# An antibody Fv against the UPF0235 protein DCX07_04440

The target, UPF0235 protein DCX07_04440 from Planctomycetota: MRQQAGGVVVAVKAVPGASRDRVVGVLGDCLKIATSTAAEKGKANRALAAALADVLGVSPKSVELVSGPTSPRKEFLVTGLSADEARRRLTEA

The starting antibody Fv: VH: QVQLVQSGAEVKKPGASVKVSCKAFGYTIGDGELHWVRQAPGQGLEWVGWIDRDDDDTNYAQKFQGRVTMTRDTSISTAYMELSRLRSDDTAVYYCARYKLMINGFDIWGQGTMVTVSS VL: DIQMTQSPSSVSASVGDRVTIACRASESISSNLNWYQQRPGKAPQLLIYAASRLQSGVPSRFSGSGSGTDFTLTINSLQPEDFATYYCQQSYNMVVTFGGGTKLEIK

The site centred on the target's strand from Arg22 to Leu27, along with Lys32, the loop carrying Arg20, and helical stretches around Asp54 and Leu90. Heavy-chain CDR-H2 faced the arginines, CDR-H3 lay against the strand, and the light chain covered Leu27 and Lys32. Numbering is sequential along each chain and follows no antibody scheme. All structures and binding effects here were computed rather than measured, and may be mistaken.

## The light-chain contacts and the edge of CDR-H3

Light-chain Y92S was predicted to bind more weakly than the starting design. Tyr92 had rested against target Leu27 while its backbone hydrogen-bonded to target Lys32. The variant could not be placed reliably on the target, but since serine keeps the backbone, losing the ring's cover of Leu27 was a plausible cost.

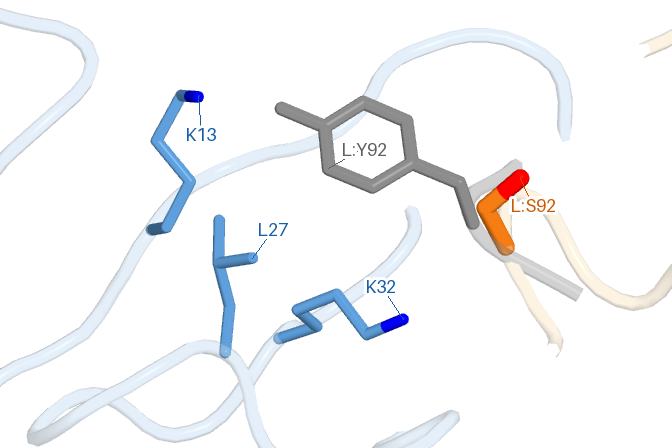
Light-chain Y92S, with the old side chain in gray, the new one in orange, and target Lys13, Leu27 and Lys32 in blue. Only one of the repeated predictions is pictured each time, with dashes for its possible hydrogen bonds; the discussion ignores those that don't recur across predictions.

Heavy-chain K100T was predicted to destabilize the complex. Lys100 had only grazed target Thr91, Glu92 and Ala93, and the variant's binding geometry was uncertain, so the contacts did not explain the loss.

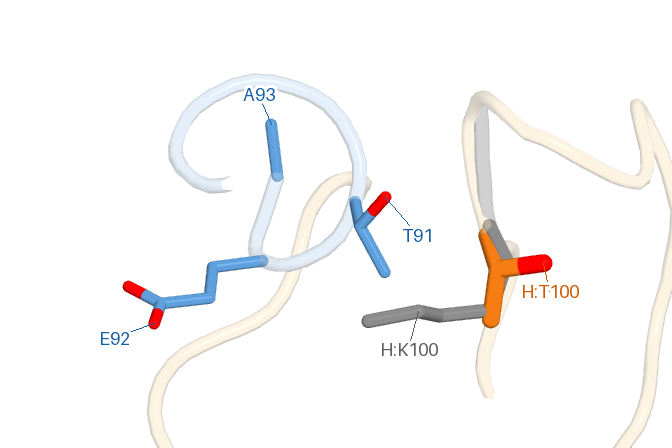
Heavy-chain K100T, overlaid on the earlier design's pose, beside target Thr91, Glu92 and Ala93.

With light-chain N32Y, the antibody was predicted to bind more weakly. Asn32 had hydrogen-bonded to target Lys32 and to the backbone of target Val26. No dependable pose emerged, but the much longer tyrosine probably could not reproduce the bonds of a compact amide.

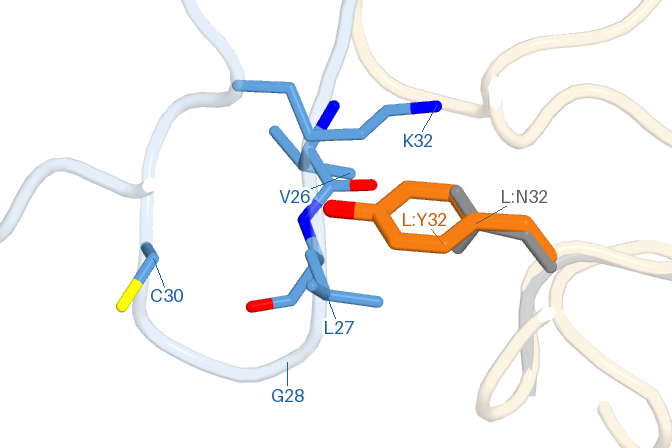
Light-chain N32Y, overlaid on the earlier design's pose, near target Val26, Leu27 and Lys32.

Light-chain Y92E was predicted to destabilize the complex and left its arrangement unclear. Glutamate might seem a natural partner for target Lys32, but like serine it lacks a broad nonpolar face for target Leu27. Both results suggested that the ring mattered, and the starting design remained the best design so far.

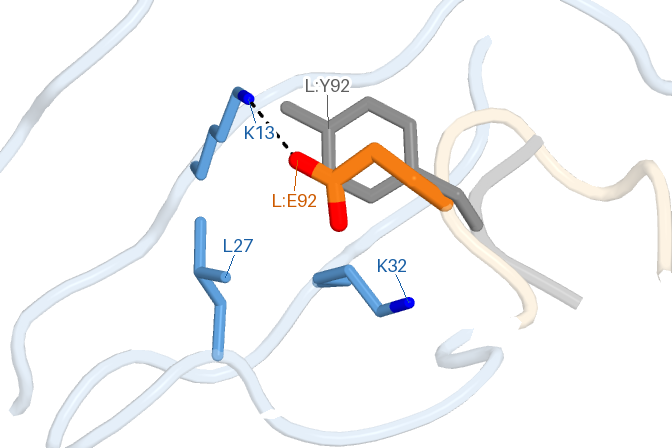
Light-chain Y92E with target Lys13, Leu27 and Lys32.

## CDR-H2 and the helix at target Asp54

Heavy-chain D54R was predicted to bind more tightly. The original aspartate had sat close to target Asp54 (the shared number is a coincidence), putting like charges together. Arginine formed a salt bridge with that residue and a hydrogen bond to its backbone, so the gain probably came from turning repulsion into attraction.

Elsewhere, light-chain Met94 gained contact with target Ala18, while heavy-chain Asn104 and light-chain Asn32 lost their hydrogen bonds to target Lys32. D54R was carried forward.

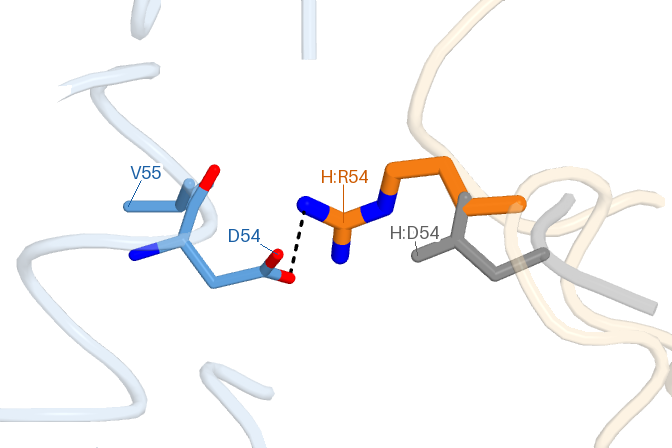
Heavy-chain D54R beside target Asp54 and Val55.

## CDR-H3 between the strand and the target's C-terminal end

Added to the D54R design, heavy-chain K100H was predicted to destabilize the complex severely. In this background Lys100 hydrogen-bonded to the backbone of target Thr91 and Glu92, at the end of a helix, where exposed carbonyls generally welcome a positive charge. The variant had no reliable pose; histidine, shorter and mostly neutral, may have lacked both the reach and the charge.

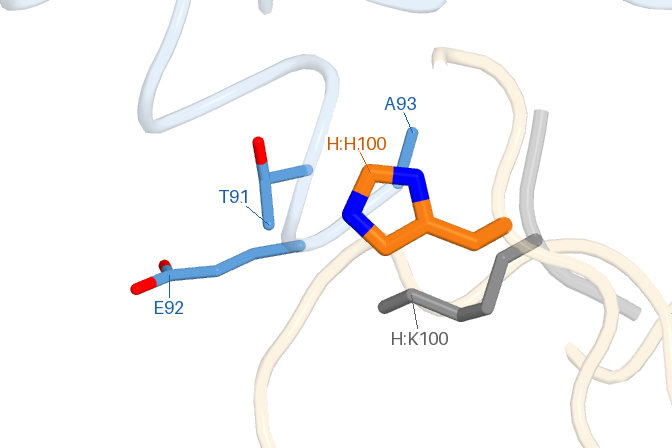
Heavy-chain K100H with target Thr91, Glu92 and Ala93.

The heavy-chain M102F variant was predicted to bind far more weakly. The flexible methionine had nestled against target Val26 and Leu90. Phenylalanine is also hydrophobic, but its rigid ring may not have fitted there, although the model was too uncertain to show this.

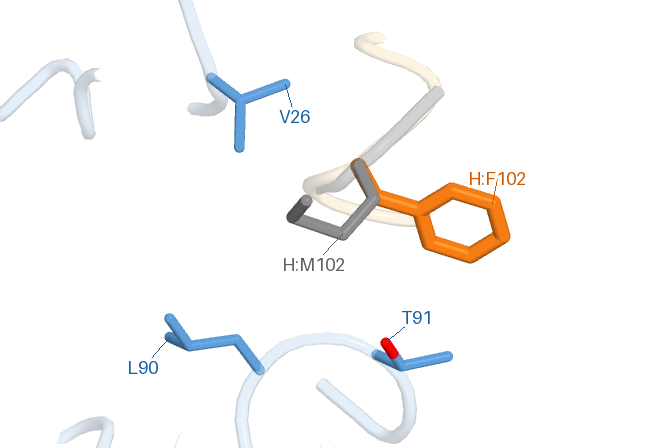
Heavy-chain M102F near target Val26, Leu90 and Thr91.

Heavy-chain M102L left predicted binding essentially unchanged. Leucine kept the contact with target Leu90 and traded target Val26 for Thr91, suggesting that another aliphatic side chain could serve about equally well. Met102 stayed in the best design so far.

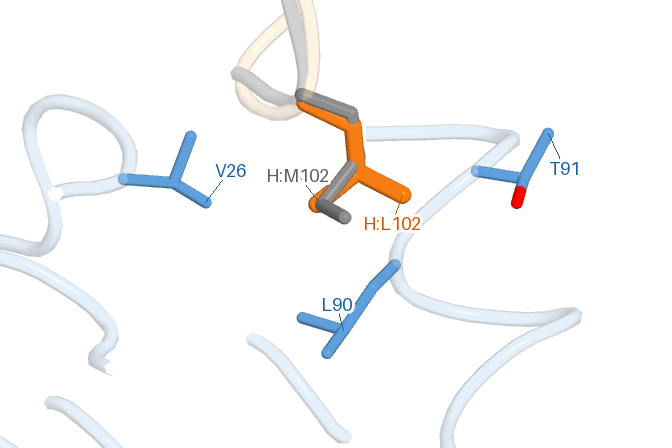
Heavy-chain M102L near target Val26, Leu90 and Thr91.

Heavy-chain M102D was predicted to bind more weakly. Aspartate touched target Thr91 but neither Val26 nor Leu90, consistent with a short, charged group suiting that nonpolar patch poorly.

Nearby, heavy-chain Lys100 lost its bond to the target's Glu92 backbone, and heavy-chain Leu101 let go of target Ala93, making its backbone hydrogen bond with target Val26 instead. Heavy-chain Asn104 and light-chain Asn32 regained their bonds to target Lys32, apparently without making up the difference.

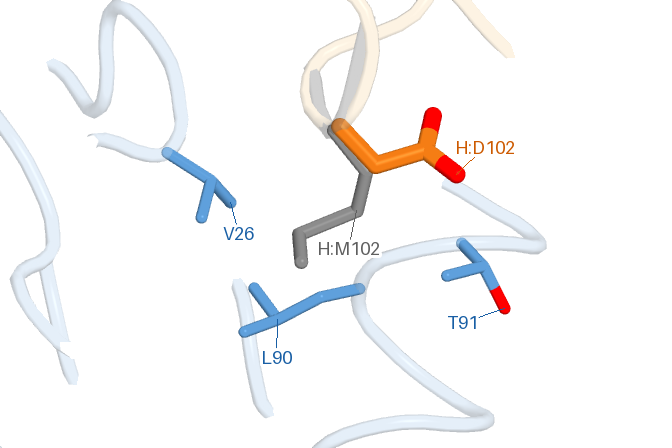
Heavy-chain M102D near target Val26, Leu90 and Thr91.

The heavy-chain L101I mutation was predicted to stabilize the complex. Both isomers lay against target Val23, Val24, Gly25 and Ala93 and shared a main-chain hydrogen bond with Ala93, so the contacts did not explain the gain. Isoleucine branches closer to the backbone, which may have steadied the loop or improved its fit. D54R+L101I became the best design so far.

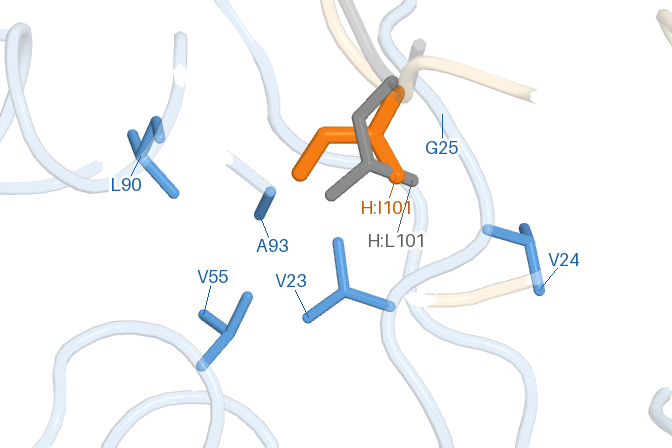
Heavy-chain L101I among target Val23, Val24, Gly25 and Ala93.

On that design, heavy-chain K100F was predicted to bind much more weakly. Lys100 had been leaning on target Glu92 and Ala93 as well as bonding to the Thr91 and Glu92 backbone. The variant's position was unresolved, but a phenylalanine side chain cannot donate such hydrogen bonds.

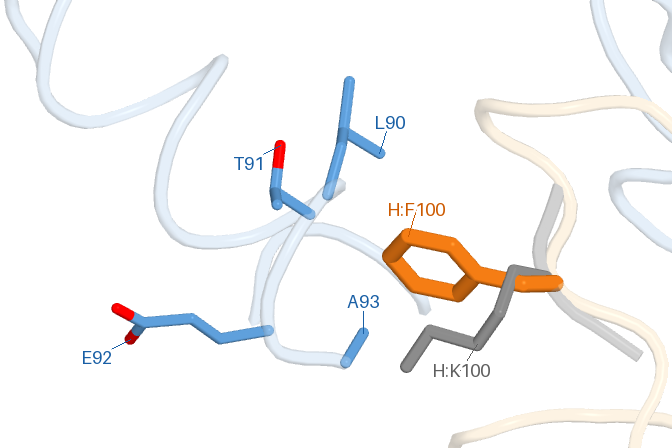
Heavy-chain K100F with target Leu90, Thr91, Glu92 and Ala93.

Heavy-chain I101Y was predicted to destabilize the complex greatly. Isoleucine had fitted against the target's Val23 to Gly25 stretch and Ala93. Tyrosine gave no trustworthy pose, and its long ring and polar tip were plausibly too much for that compact, nonpolar surface.

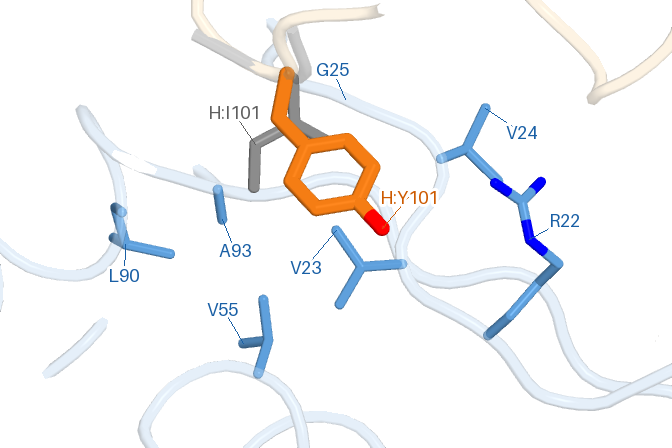
Heavy-chain I101Y among target Val23, Val24, Gly25 and Ala93.

With heavy-chain K100Y, the antibody was predicted to bind far more weakly, and it could not be positioned with confidence. Tyrosine's hydroxyl can donate a hydrogen bond, yet it seemed no substitute for lysine at the target's Thr91 and Glu92 backbone. Threonine, histidine, phenylalanine and tyrosine all fell short, pointing to a preference for a long, flexible, positive side chain.

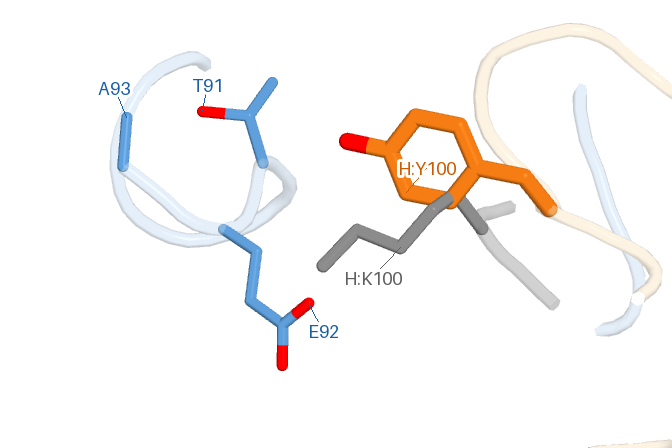
Heavy-chain K100Y with target Thr91, Glu92 and Ala93.

## CDR-H2 and the target's arginines

Heavy-chain D52F was predicted to bind more tightly. Asp52 had formed a salt bridge with target Arg22, whereas phenylalanine lay against both Arg20 and Arg22. Arginine's flat guanidinium group and aliphatic stem make good surfaces for an aromatic ring, and the bridge may have been dispensable because heavy-chain Glu33 still paired with target Arg22.

Heavy-chain Trp50 also gained contact with target Arg20, and heavy-chain Arg53 with target Asp54 and Val55, while heavy-chain Lys100 lost its bond to the target's Thr91 backbone. D52F joined D54R+L101I in the best design so far.

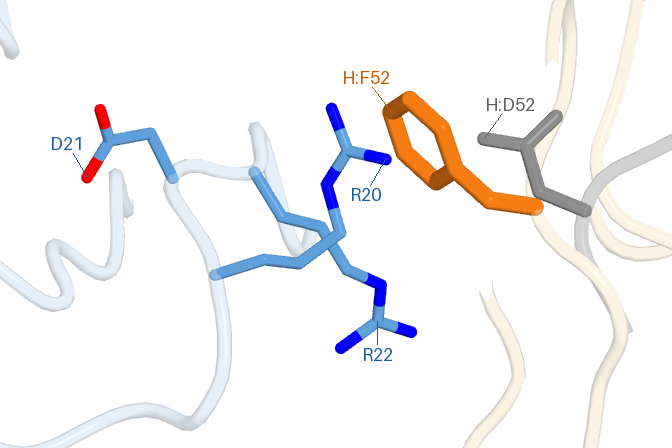
Heavy-chain D52F beside target Arg20, Asp21 and Arg22.

Heavy-chain F52Y was predicted to bind about as tightly. Tyrosine met the same target arginines, and its hydroxyl added no evident interaction, while heavy-chain Arg53 no longer pressed against target Asp54. The ring appeared to be the useful feature, and Phe52 was retained.

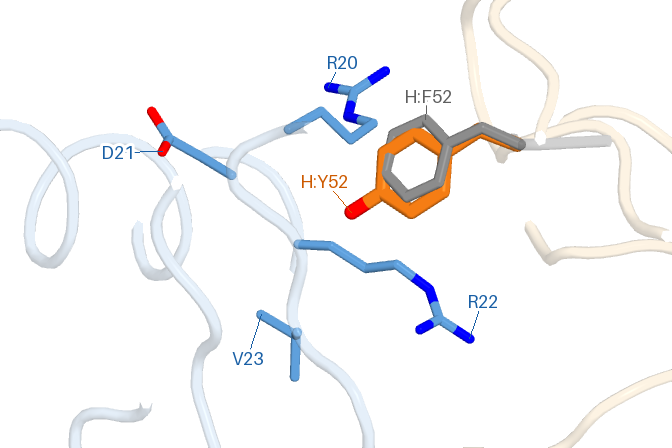
Heavy-chain F52Y beside target Arg20, Asp21, Arg22 and Val23.

## CDR-H3 at target Val23 to Gly25

Heavy-chain I101L, which restored the starting residue, was predicted to destabilize the complex strongly. In this background isoleucine touched target Val23, Gly25 and Ala93. Leucine kept those contacts and the backbone bond to Ala93, and also reached Val24, so the local contacts did not account for the loss.

Farther away, heavy-chain Trp50 and Phe52 lost contact with target Arg20, and heavy-chain Arg53 stopped resting on target Asp54. The shape of residue 101 may therefore have influenced how CDR-H2 was seated. Ile101 was kept.

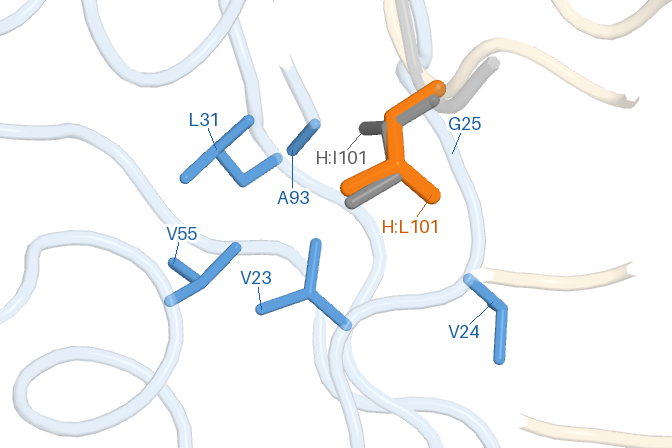
Heavy-chain I101L among target Val23, Val24, Gly25 and Ala93.

## The whole interface

The best design overall carried heavy-chain D52F+D54R+L101I. It was predicted to bind far more tightly than the start, and its interface was modelled with confidence.

Its sequence: VH: QVQLVQSGAEVKKPGASVKVSCKAFGYTIGDGELHWVRQAPGQGLEWVGWIFRRDDDTNYAQKFQGRVTMTRDTSISTAYMELSRLRSDDTAVYYCARYKIMINGFDIWGQGTMVTVSS VL: DIQMTQSPSSVSASVGDRVTIACRASESISSNLNWYQQRPGKAPQLLIYAASRLQSGVPSRFSGSGSGTDFTLTINSLQPEDFATYYCQQSYNMVVTFGGGTKLEIK

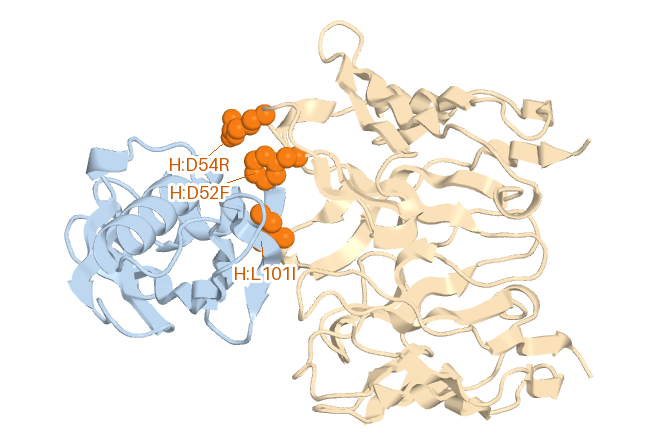
The final complex, with the target in pale blue, the antibody in pale orange, and the side chains of heavy-chain D52F+D54R+L101I as orange spheres.

In CDR-H2, the predictions favored an aromatic ring, phenylalanine or tyrosine, at heavy-chain position 52 against target Arg20 and Arg22, with heavy-chain Glu33, Asp55 and Asp57 supplying the salt bridges. Opposite target Asp54, they favored arginine over a like charge at heavy-chain position 54.

In CDR-H3, they favored lysine at 100 for the target's helix end, isoleucine at 101 against its strand, and methionine or leucine at 102 beside its Leu90. On the light chain, they favored keeping Tyr92 over target Leu27 and the small, polar Asn32 at the target's Val26 backbone.

The choices to avoid, by these predictions, were aromatic rings at heavy-chain positions 100 to 102, threonine at 100, leucine at 101 and aspartate at 102, along with tyrosine at light-chain position 32 and serine or glutamate at light-chain position 92.